# A nanobody against a Methanothrix anti-sigma factor

Target sequence: MRGSFEMAAESRTESLAGIREFILSSTEGSALDRRERFRLMMAVDEAATNIIMYSGSVGIKIECRIYRDRAVVLLRDRGVAFNPLEAPAPEVDRPLEEREVGGLGIFFVRNLTDGAEYRREGDENLLTLTVRHRGGGA

Starting nanobody sequence: QLQLVESGGGLVQAGGSLRLSCTASGSTYNMGWFRQGPGKEREFVAYIRGLDGFTYYADSVKGRFTISRDNAKNTLYLQMNSLKSEDTAVYYCAASDSGSPYLSVWGKGTRVTVSS

Structure prediction before any mutation:
């Protein structure tokens, strides 16, 4: 690990701009290129938005860990158990033919990142997002 | 039940333009365009967030494609300019239920072929 940056934010939409700025500044000088940094920022922005809308938390703790070949972002909240990477079971009286399990935000996050993992640890949600640098000889 | 129907696909020469439309049968919240090229996995193209209207673009299309929506017509658009052969794909419209991150609805897709 080459560095670690942390912030705490209120679980409110007004915090999203600061979270985006945090990710871009934390990854400045990392191995990630501009496209990779932007993909990570977009994934974190979507994940934070989902926490704000659905977990009921009052705050979000965000850590950005910089490695030689990747950046890892950890988002923590103390809201209700909420896994943005996994859809709930469908209602039995609804047809499933025109629906996919997993929300659009989940598909978006998984498409932008190289890893996305969720864990519930006690009363805390932990979402981990990874973007890797694609370089020759890494 | 919510249904999405894409239209506007077709054959177009490299450098040309095309506008895709996606009409929803009811209210939508988050919406996006995704695509699947021959032998490839479905990939993100463009996304518009219901909460604040914020837009995102895949790096490969930024500056060439524009996502927009007309809520009065329940229609999502993708304006595609400066098309390249690598843009050849089936394009899918997707939307979430209002305020829900857990369920999405996808259209059947519209084919775009970019010839040299």
């Amino acid at each position: 690990m080459r560095g670690s940056f942390e912030m705490a934010a209120e679980s409110r939409t007004e915090s999203l701009a600061g979270i985006r700025e945090f990710i871009l500044s934390s990854t400045e000088g990392s191995a990630l290129d501009r496209r990779e940094r932007f993909r990570l920022m977009m994934a974190v922005d979507e994940a934070a938005t989902n926490i704000i809308m659905y977990s009921g938390s009052v705050g979000i703790k965000i850590e950005c860990r910089i490695y030689r070949d990747r950046a890892v972002v950890l988002l923590r909240d103390r809201g209700v158990a909420f896994n943005p990477l996994e859809a709930p079971a469908p209602e039995v009286d609804r047809p499933l033919e025109e629906r996919e399990v997993g929300g659009l935000g989940i598909f978006f996050v998984r498409n932008l990142t190289d890893g996305a993992e969720y864990r519930r640890e006690g009363d805390e949600n932990l979402l981990t997002l990874t973007v890797r640098h694609r370089g020759g000889g890494a | 039940q919510l249904q999405l129907v894409e239209s506007g696909g077709g054959l177009v020469q490299a450098g040309g333009s095309l506008r895709l439309s996606c009409t929803a049968s009811g209210s939508t919240y988050n919406m996006g365009w995704f695509r699947q090229g021959p032998g490839k996995e479905r990939e993100f193209v463009a996304y518009i967030r219901g909460l604040d209207g914020f837009t995102y673009y895949a790096d490969s299309v930024k500056g060439r494609f524009t996502i927009s929506r007309d809520n009065a017509k329940n229609t999502l658009y993708l304006q595609m300019n400066s098309l390249k052969s690598e843009d050849t794909a089936v394009y899918y419209c997707a939307a979430s239920d209002s305020g829900s991150p857990y369920l999405s609805v996808w259209g059947k897709g519209t084919r775009v072929t970019v010839s040299s």

The target is an anti-sigma regulatory factor and serine/threonine protein kinase from Methanothrix. The site on it is mostly helical, combining an acidic pair, D45 and E46, with nonpolar residues such as M42, M53, L104 and F107. The target's R20, R34 and R35 add positive charge, and its loops contribute F82, P88 and G103.

Residues are numbered sequentially along each chain, not by an antibody scheme. All mutations are in the binder, and each round starts from the best design so far, called the working design. The structures are computer models, and every effect on binding is predicted from them rather than measured.

## Round 1: S100N, Y102S, L103E

The binder's Y102 rests against target F82, E86, A87 and P88, with a backbone hydrogen bond to G103. Its neighbors S100 and L103 graze the target, at Y54 and at G102 and G103 respectively. In the model, the three mutations appear to impair binding, and they are dropped.

The pose shifts. S102 keeps the backbone bond and adds one to target Y54, while E103 forms a salt bridge with target R99. These gains probably fail to repay the lost aromatic packing, though no single mutation can be blamed.

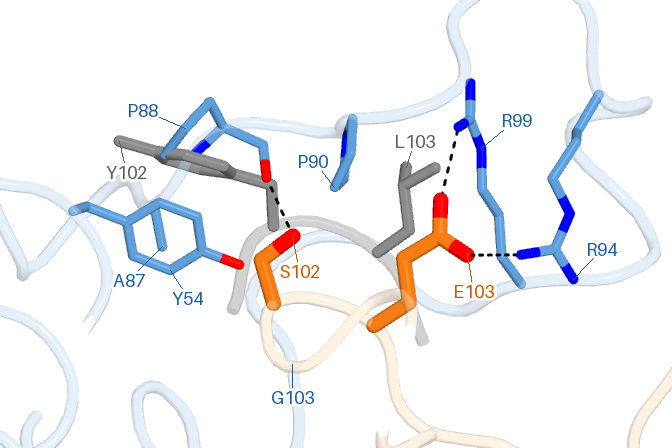
Y102S and L103E near target Y54, P88, R99 and G103, with old side chains gray, new ones orange and target residues blue. The close-ups each come from a single predicted structure, whose polar contacts are dashed; the text counts only contacts that most of the models share.

## Round 2: Y29G, R49I, S104K

The binder's R49 forms salt bridges with target D45 and E46 and a hydrogen bond with T49, but lies near the like charge of R20. Y29 brushes target M53, and S104 bonds to the backbone of target G102. With these mutations, the predicted hold on the target tightens, and all three enter the working design.

I49 lies against target D45, while G29 and K104 make only glancing contact. Elsewhere, binder N30 gains a hydrogen bond to target E46, and binder F44 and L51 reach target M42 and L16 respectively. Removing the arginine may relieve repulsion and free E46 for a new partner, but its share of the gain is not isolated.

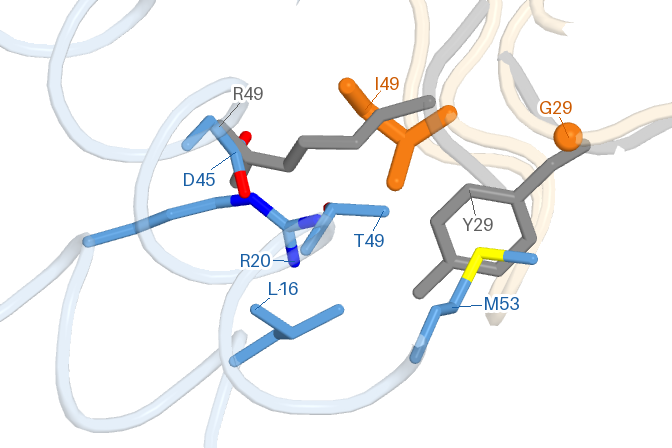
R49I and Y29G near target R20, D45, T49 and M53, with the old binder laid onto the new pose.

## Round 3: Y47F

The binder's framework residue Y47 sets its ring against target M42, E46 and F108 and hydrogen-bonds to E46. Y47F is flagged for a large predicted loss of affinity and is discarded.

The variant has no reliable modelled pose, so its contacts cannot be read. Since phenylalanine lacks only the hydroxyl, the bond to the target's carboxylate is probably important.

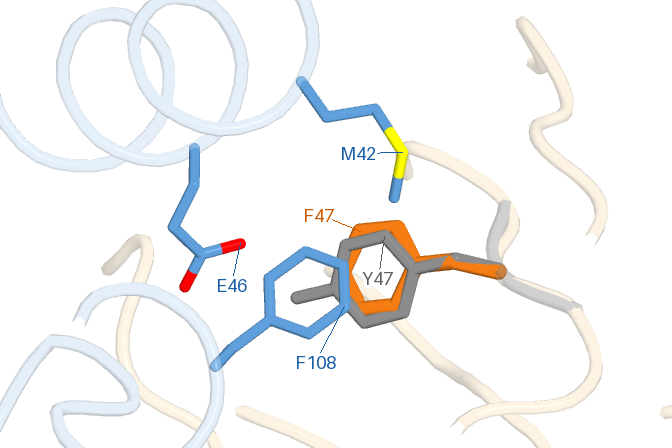
Y47F laid onto the earlier pose, beside target M42, E46 and F108.

## Round 4: Y102F

Y102, in the binder's third hypervariable loop, now contacts target F82, P88 and G103. When Y102F is introduced, predicted binding declines steeply, so tyrosine stays.

No convincing complex emerges. A ring alone seems insufficient, although the tyrosine's contacts do not explain why its hydroxyl should matter.

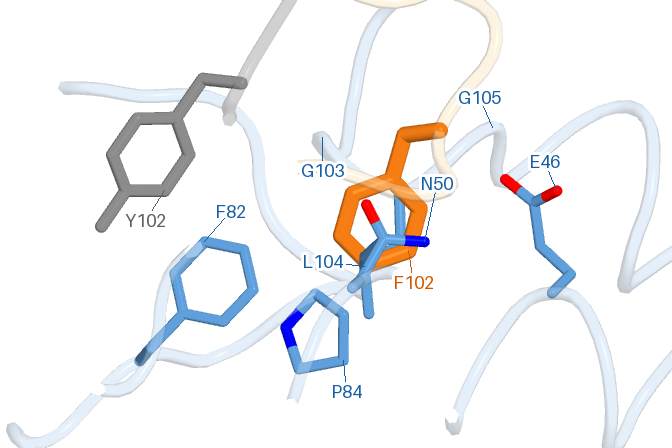
Y102F laid onto the earlier pose, near target E46, N50, F82 and G103.

## Round 5: N30H

N30, in the binder's first hypervariable loop, hydrogen-bonds to target E46. The computed verdict on N30H is a large loss, and asparagine is retained.

The binder can no longer be placed with confidence. Histidine can also donate a hydrogen bond, but its bulkier ring probably cannot reproduce the geometry of the small amide.

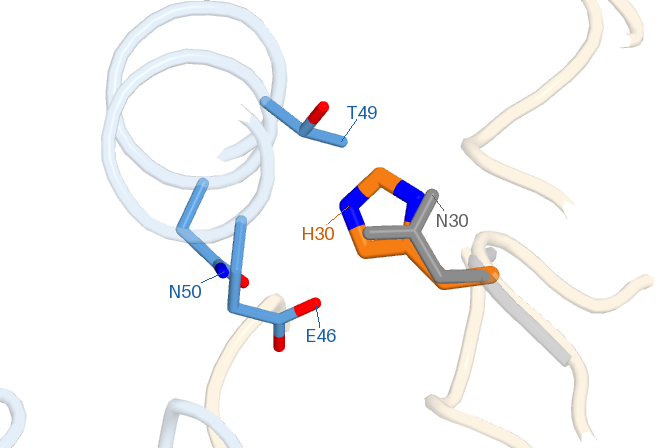
N30H laid onto the earlier pose, beside target E46, T49 and N50.

## Round 6: Y102S

This mutation removes the ring that meets target F82, P88 and G103. Y102S appears to impair modelled binding severely and is rejected.

No dependable pose remains, plausibly because serine cannot fill the space against the target's loops. The same mutation retains a pose in round 1, so its cost seems to depend on the surrounding sequence.

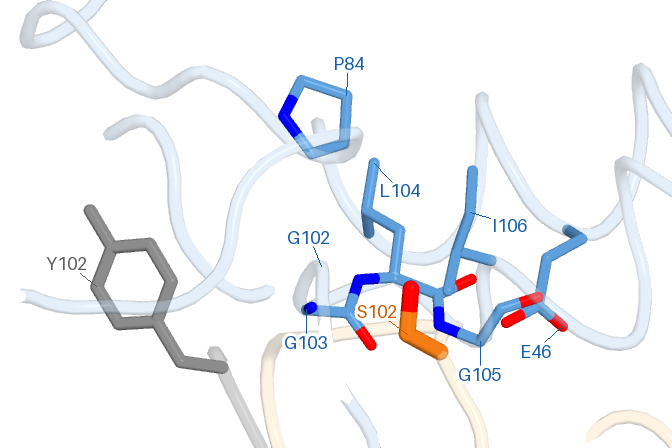
Y102S laid onto the earlier pose, near target P84, G103 and L104.

## Round 7: Y47M, F54Q, D97E

The binder's Y47 bonds to target E46, its F54 leans on target R20 and M41, and its D97 shares a backbone hydrogen bond with target Y54. With these mutations, the predicted hold loosens greatly, and none is kept.

The model finds no settled arrangement. Two aromatic rings disappear together, along with the hydroxyl that serves E46, and any of these losses could contribute.

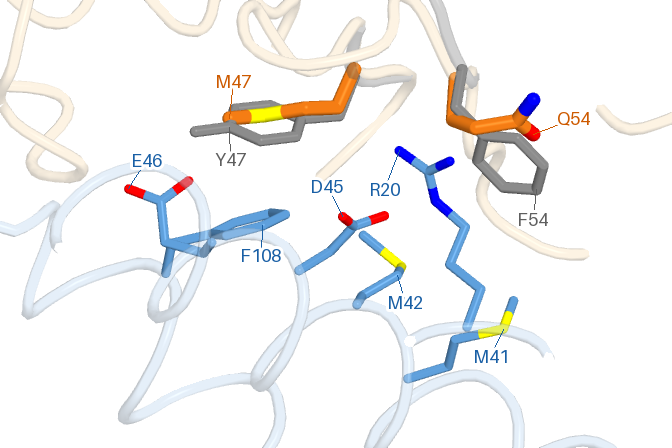
Y47M and F54Q laid onto the earlier pose, near target R20, M41, M42 and E46.

## Round 8: F54I, Y102L, K104S

Branched side chains replace the rings of F54, beside target R20 and M41, and Y102, beside target F82 and P88. K104 only skims target E46, R99 and E100. The prediction flags a large affinity loss, and the working design stands.

The variant's placement is uncertain. Isoleucine and leucine preserve nonpolar character, so flat shape may matter, although the lysine's charge is lost at the same time.

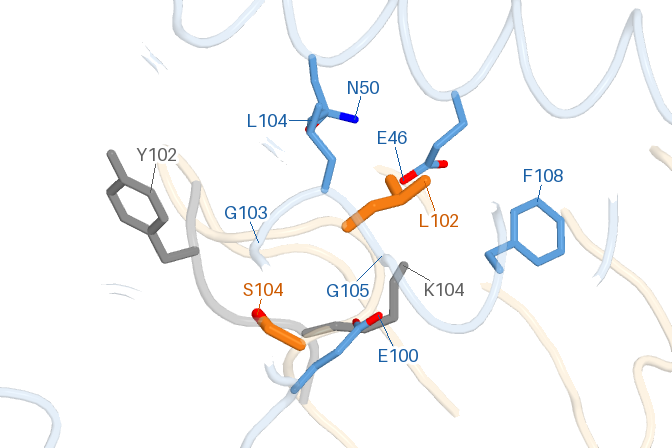
Y102L and K104S laid onto the earlier pose, near target E46, E100 and G103.

## Round 9: N30G, Y47D, S100N

The binder's N30 and Y47 both hydrogen-bond to target E46, while S100 grazes target Y54. When the three mutations are introduced, computed binding falls sharply, and the set is dropped.

No credible pose is found. The likely difficulty is that E46 loses both donors and would face a negatively charged aspartate.

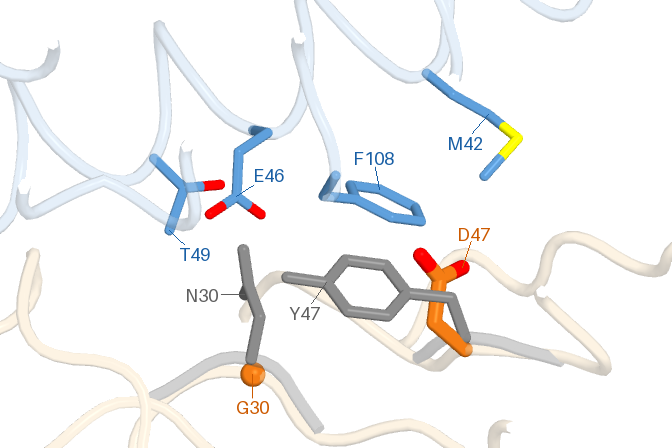
Y47D and N30G laid onto the earlier pose, near target M42, E46 and T49.

## Round 10: N30Y, S100D, Y102E

N30, a partner of target E46, becomes much larger. Acids replace S100, near target Y54, and Y102, against target F82 and P88. The predicted verdict is a heavy loss, and nothing is carried forward.

The complex is too uncertain to describe. Crowding at position 30 and the cost of burying a carboxylate against nonpolar residues are both plausible causes.

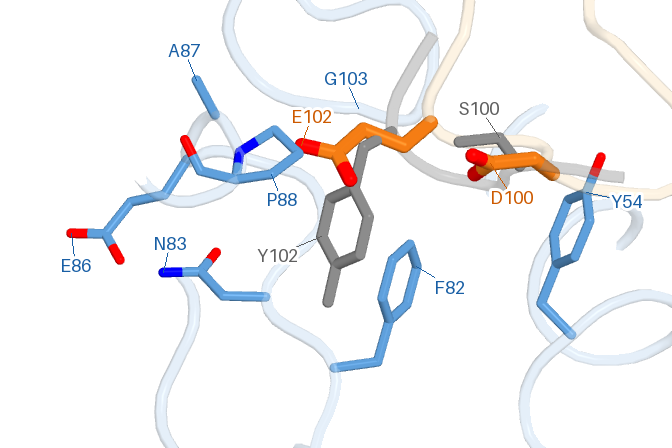
Y102E and S100D laid onto the earlier pose, near target Y54, F82, E86 and P88.

## Round 11: Y102K

A flexible, positively charged chain replaces the ring against target F82, P88 and G103. Y102K appears to weaken predicted binding greatly and is set aside.

The binder adopts no trustworthy pose. Taken with phenylalanine and serine, lysine suggests that this position needs tyrosine's particular combination of ring and polar tip.

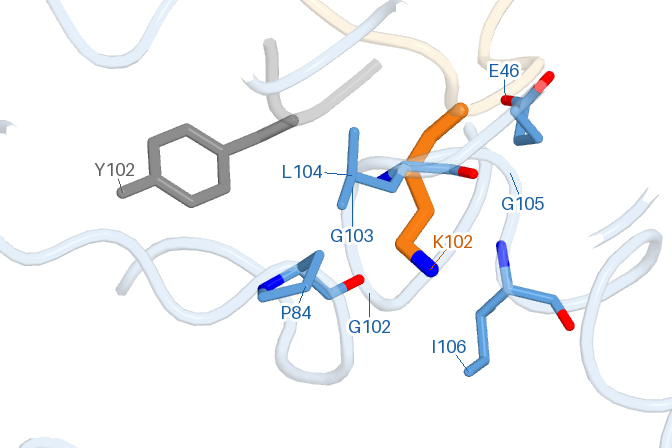
Y102K laid onto the earlier pose, near target E46, P84 and G103.

## Round 12: Y47W, Y56W, K104G

The binder's Y56 lies against target M41 and M42 and hydrogen-bonds to D45, much as Y47 does to target E46. K104 touches the target lightly. With these mutations, the modelled hold loosens drastically, and they are discarded.

No clear binding mode survives. Tryptophan is aromatic and can donate a hydrogen bond, but it is larger and places its donor differently, which may suit this helix poorly. The glycine's effect cannot be separated.

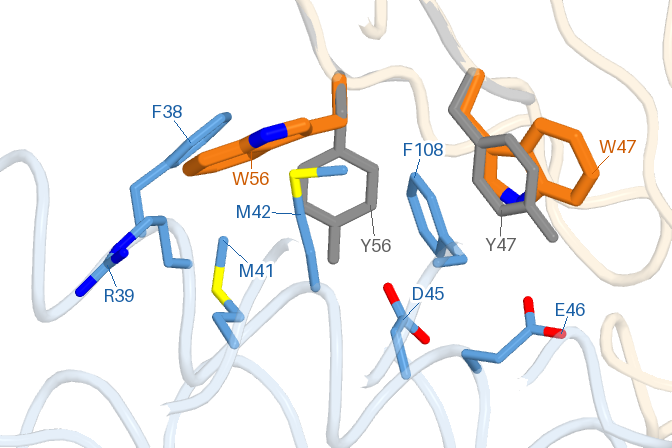
Y56W and Y47W laid onto the earlier pose, near target M41, M42, D45 and E46.

## Round 13: S100N

S100, in the binder's third loop, makes marginal contact with target Y54. S100N is flagged for a predicted affinity gain and joins the working design.

N100 still only grazes Y54, while binder K104 now settles against target G103. The direct contacts do not explain the gain, which may come from a small adjustment of the loop. The losses in rounds 1 and 9 therefore probably stem from the accompanying mutations.

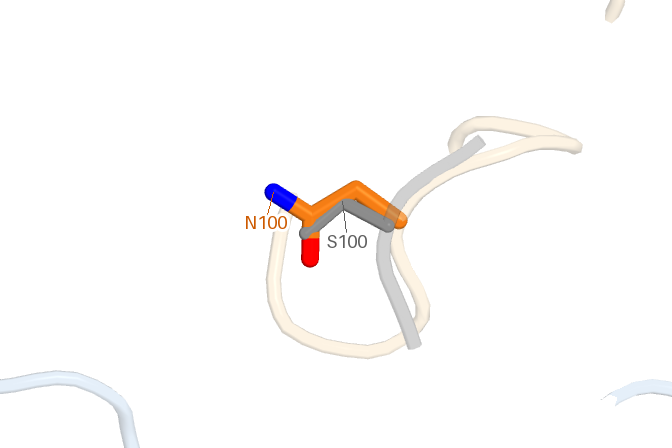
S100N, with no target residue close enough to be drawn.

## Round 14: A94L, S96L, Y102L

The binder's small A94 and S96 both brush target L104, and Y102 covers target F82, E86, A87 and P88. When all three become leucine, predicted binding declines steeply, and the working design is unchanged.

The model cannot seat this variant reliably. Added bulk may crowd target L104, though losing the tyrosine could be sufficient.

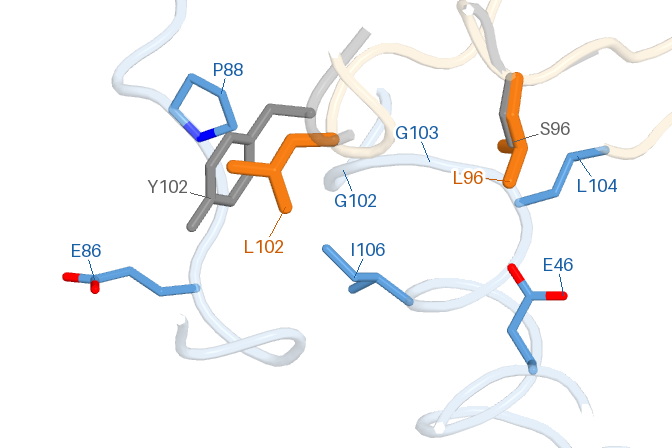
Y102L and S96L laid onto the earlier pose, near target E46, P88 and L104.

## Round 15: Y47T, D52L, S98Y

Y47 bonds to target E46 amid M42, L104 and F108. The binder's D52 forms a salt bridge with target R20, and S98 skims target M53 and Y54. The computed verdict is a large loss, so all three mutations are dropped.

No well-defined complex results. Threonine is probably too short to stand in for tyrosine, and leucine cannot pair with arginine's charge, but the individual costs are unknown.

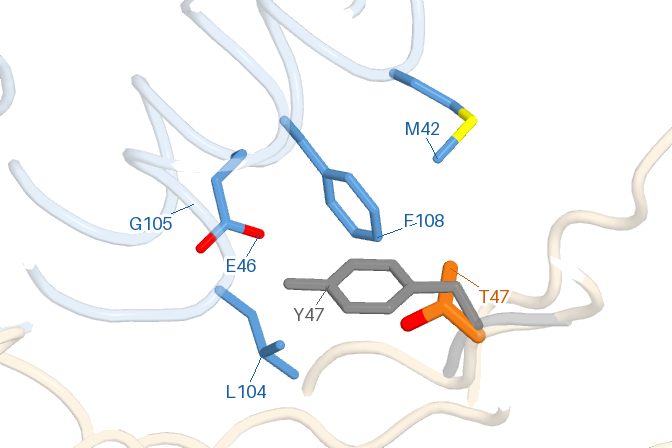
Y47T laid onto the earlier pose, near target M42, E46, L104 and F108.

## Round 16: G50S, S98R, L103A

The binder's G50 has no lasting target contact. S98 lightly touches target M53 and Y54, as L103 does target G102 and G103. Together the mutations appear to improve predicted binding, and all are kept.

R98 lies against target M53 and makes a backbone hydrogen bond with Y54. S50 just reaches M53, and A103 makes no persistent contact. Arginine's long aliphatic stem may supply useful packing, though the gain belongs to the set.

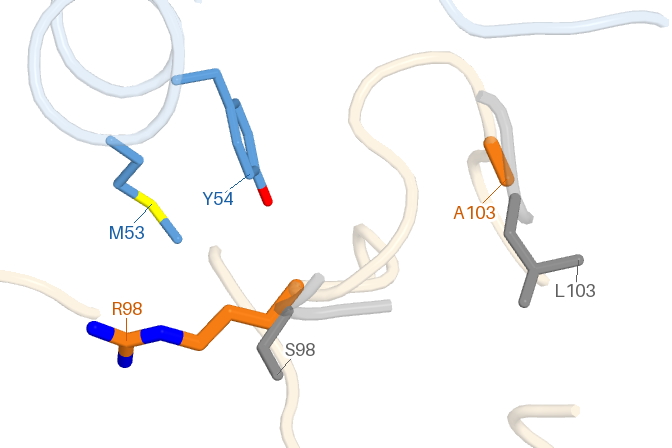
S98R and L103A, with target M53 and Y54.

## Round 17: F54Q

F54, in the binder's second hypervariable loop, rests against target R20. With F54Q, the predicted hold loosens greatly, and phenylalanine stays.

The variant lacks a reliable pose. An aromatic face can interact favorably with arginine's flat, charged group, and glutamine is probably a poor substitute.

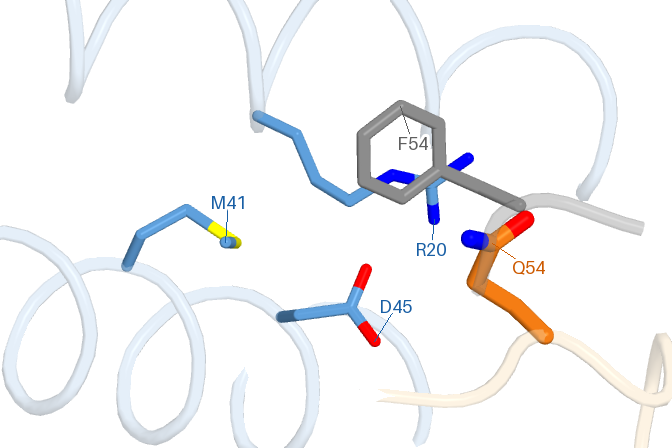
F54Q laid onto the earlier pose, near target R20, M41 and D45.

## The resulting design

The best design comes from round 16 and carries Y29G, R49I, G50S, S98R, S100N, L103A and S104K. It is predicted to bind far better than the starting nanobody, with moderate confidence in the modelled interface.

Final sequence: QLQLVESGGGLVQAGGSLRLSCTASGSTGNMGWFRQGPGKEREFVAYIISLDGFTYYADSVKGRFTISRDNAKNTLYLQMNSLKSEDTAVYYCAASDRGNPYAKVWGKGTRVTVSS

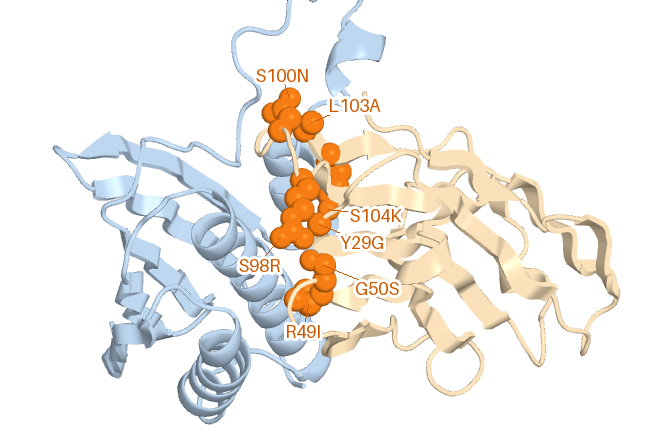
The final complex, with the target pale blue, the binder pale orange and side chains that differ from the start as orange spheres.

## What this target wants from a binder

The predictions favor hydrogen-bond donors around the target's acidic pair. Binder N30, Y47 and S96 bond to target E46, binder K104 adds a salt bridge there, and binder Y56 bonds to target D45. Single mutations support asparagine at 30 and tyrosine at 47 most directly.

Around this polar center, the models favor tyrosine at 102 against target F82, and phenylalanine at 54 against target R20, which also pairs with binder D52. Nonpolar contacts extend the interface, with binder L51 against target L16, I52 and M53, binder F44 against target M42, and binder F34 and W106 against target F107.

Predicted gains come mostly from lightly engaged positions: asparagine at 100 alone, and arginine at 98 as part of a set. Isoleucine in place of arginine at 49 also belongs to a favorable set, despite the salt bridges surrendered. The changes to avoid are those that replace binder N30, Y47, F54 or Y102, and at the two tyrosines even removing the hydroxyl carries a large predicted cost.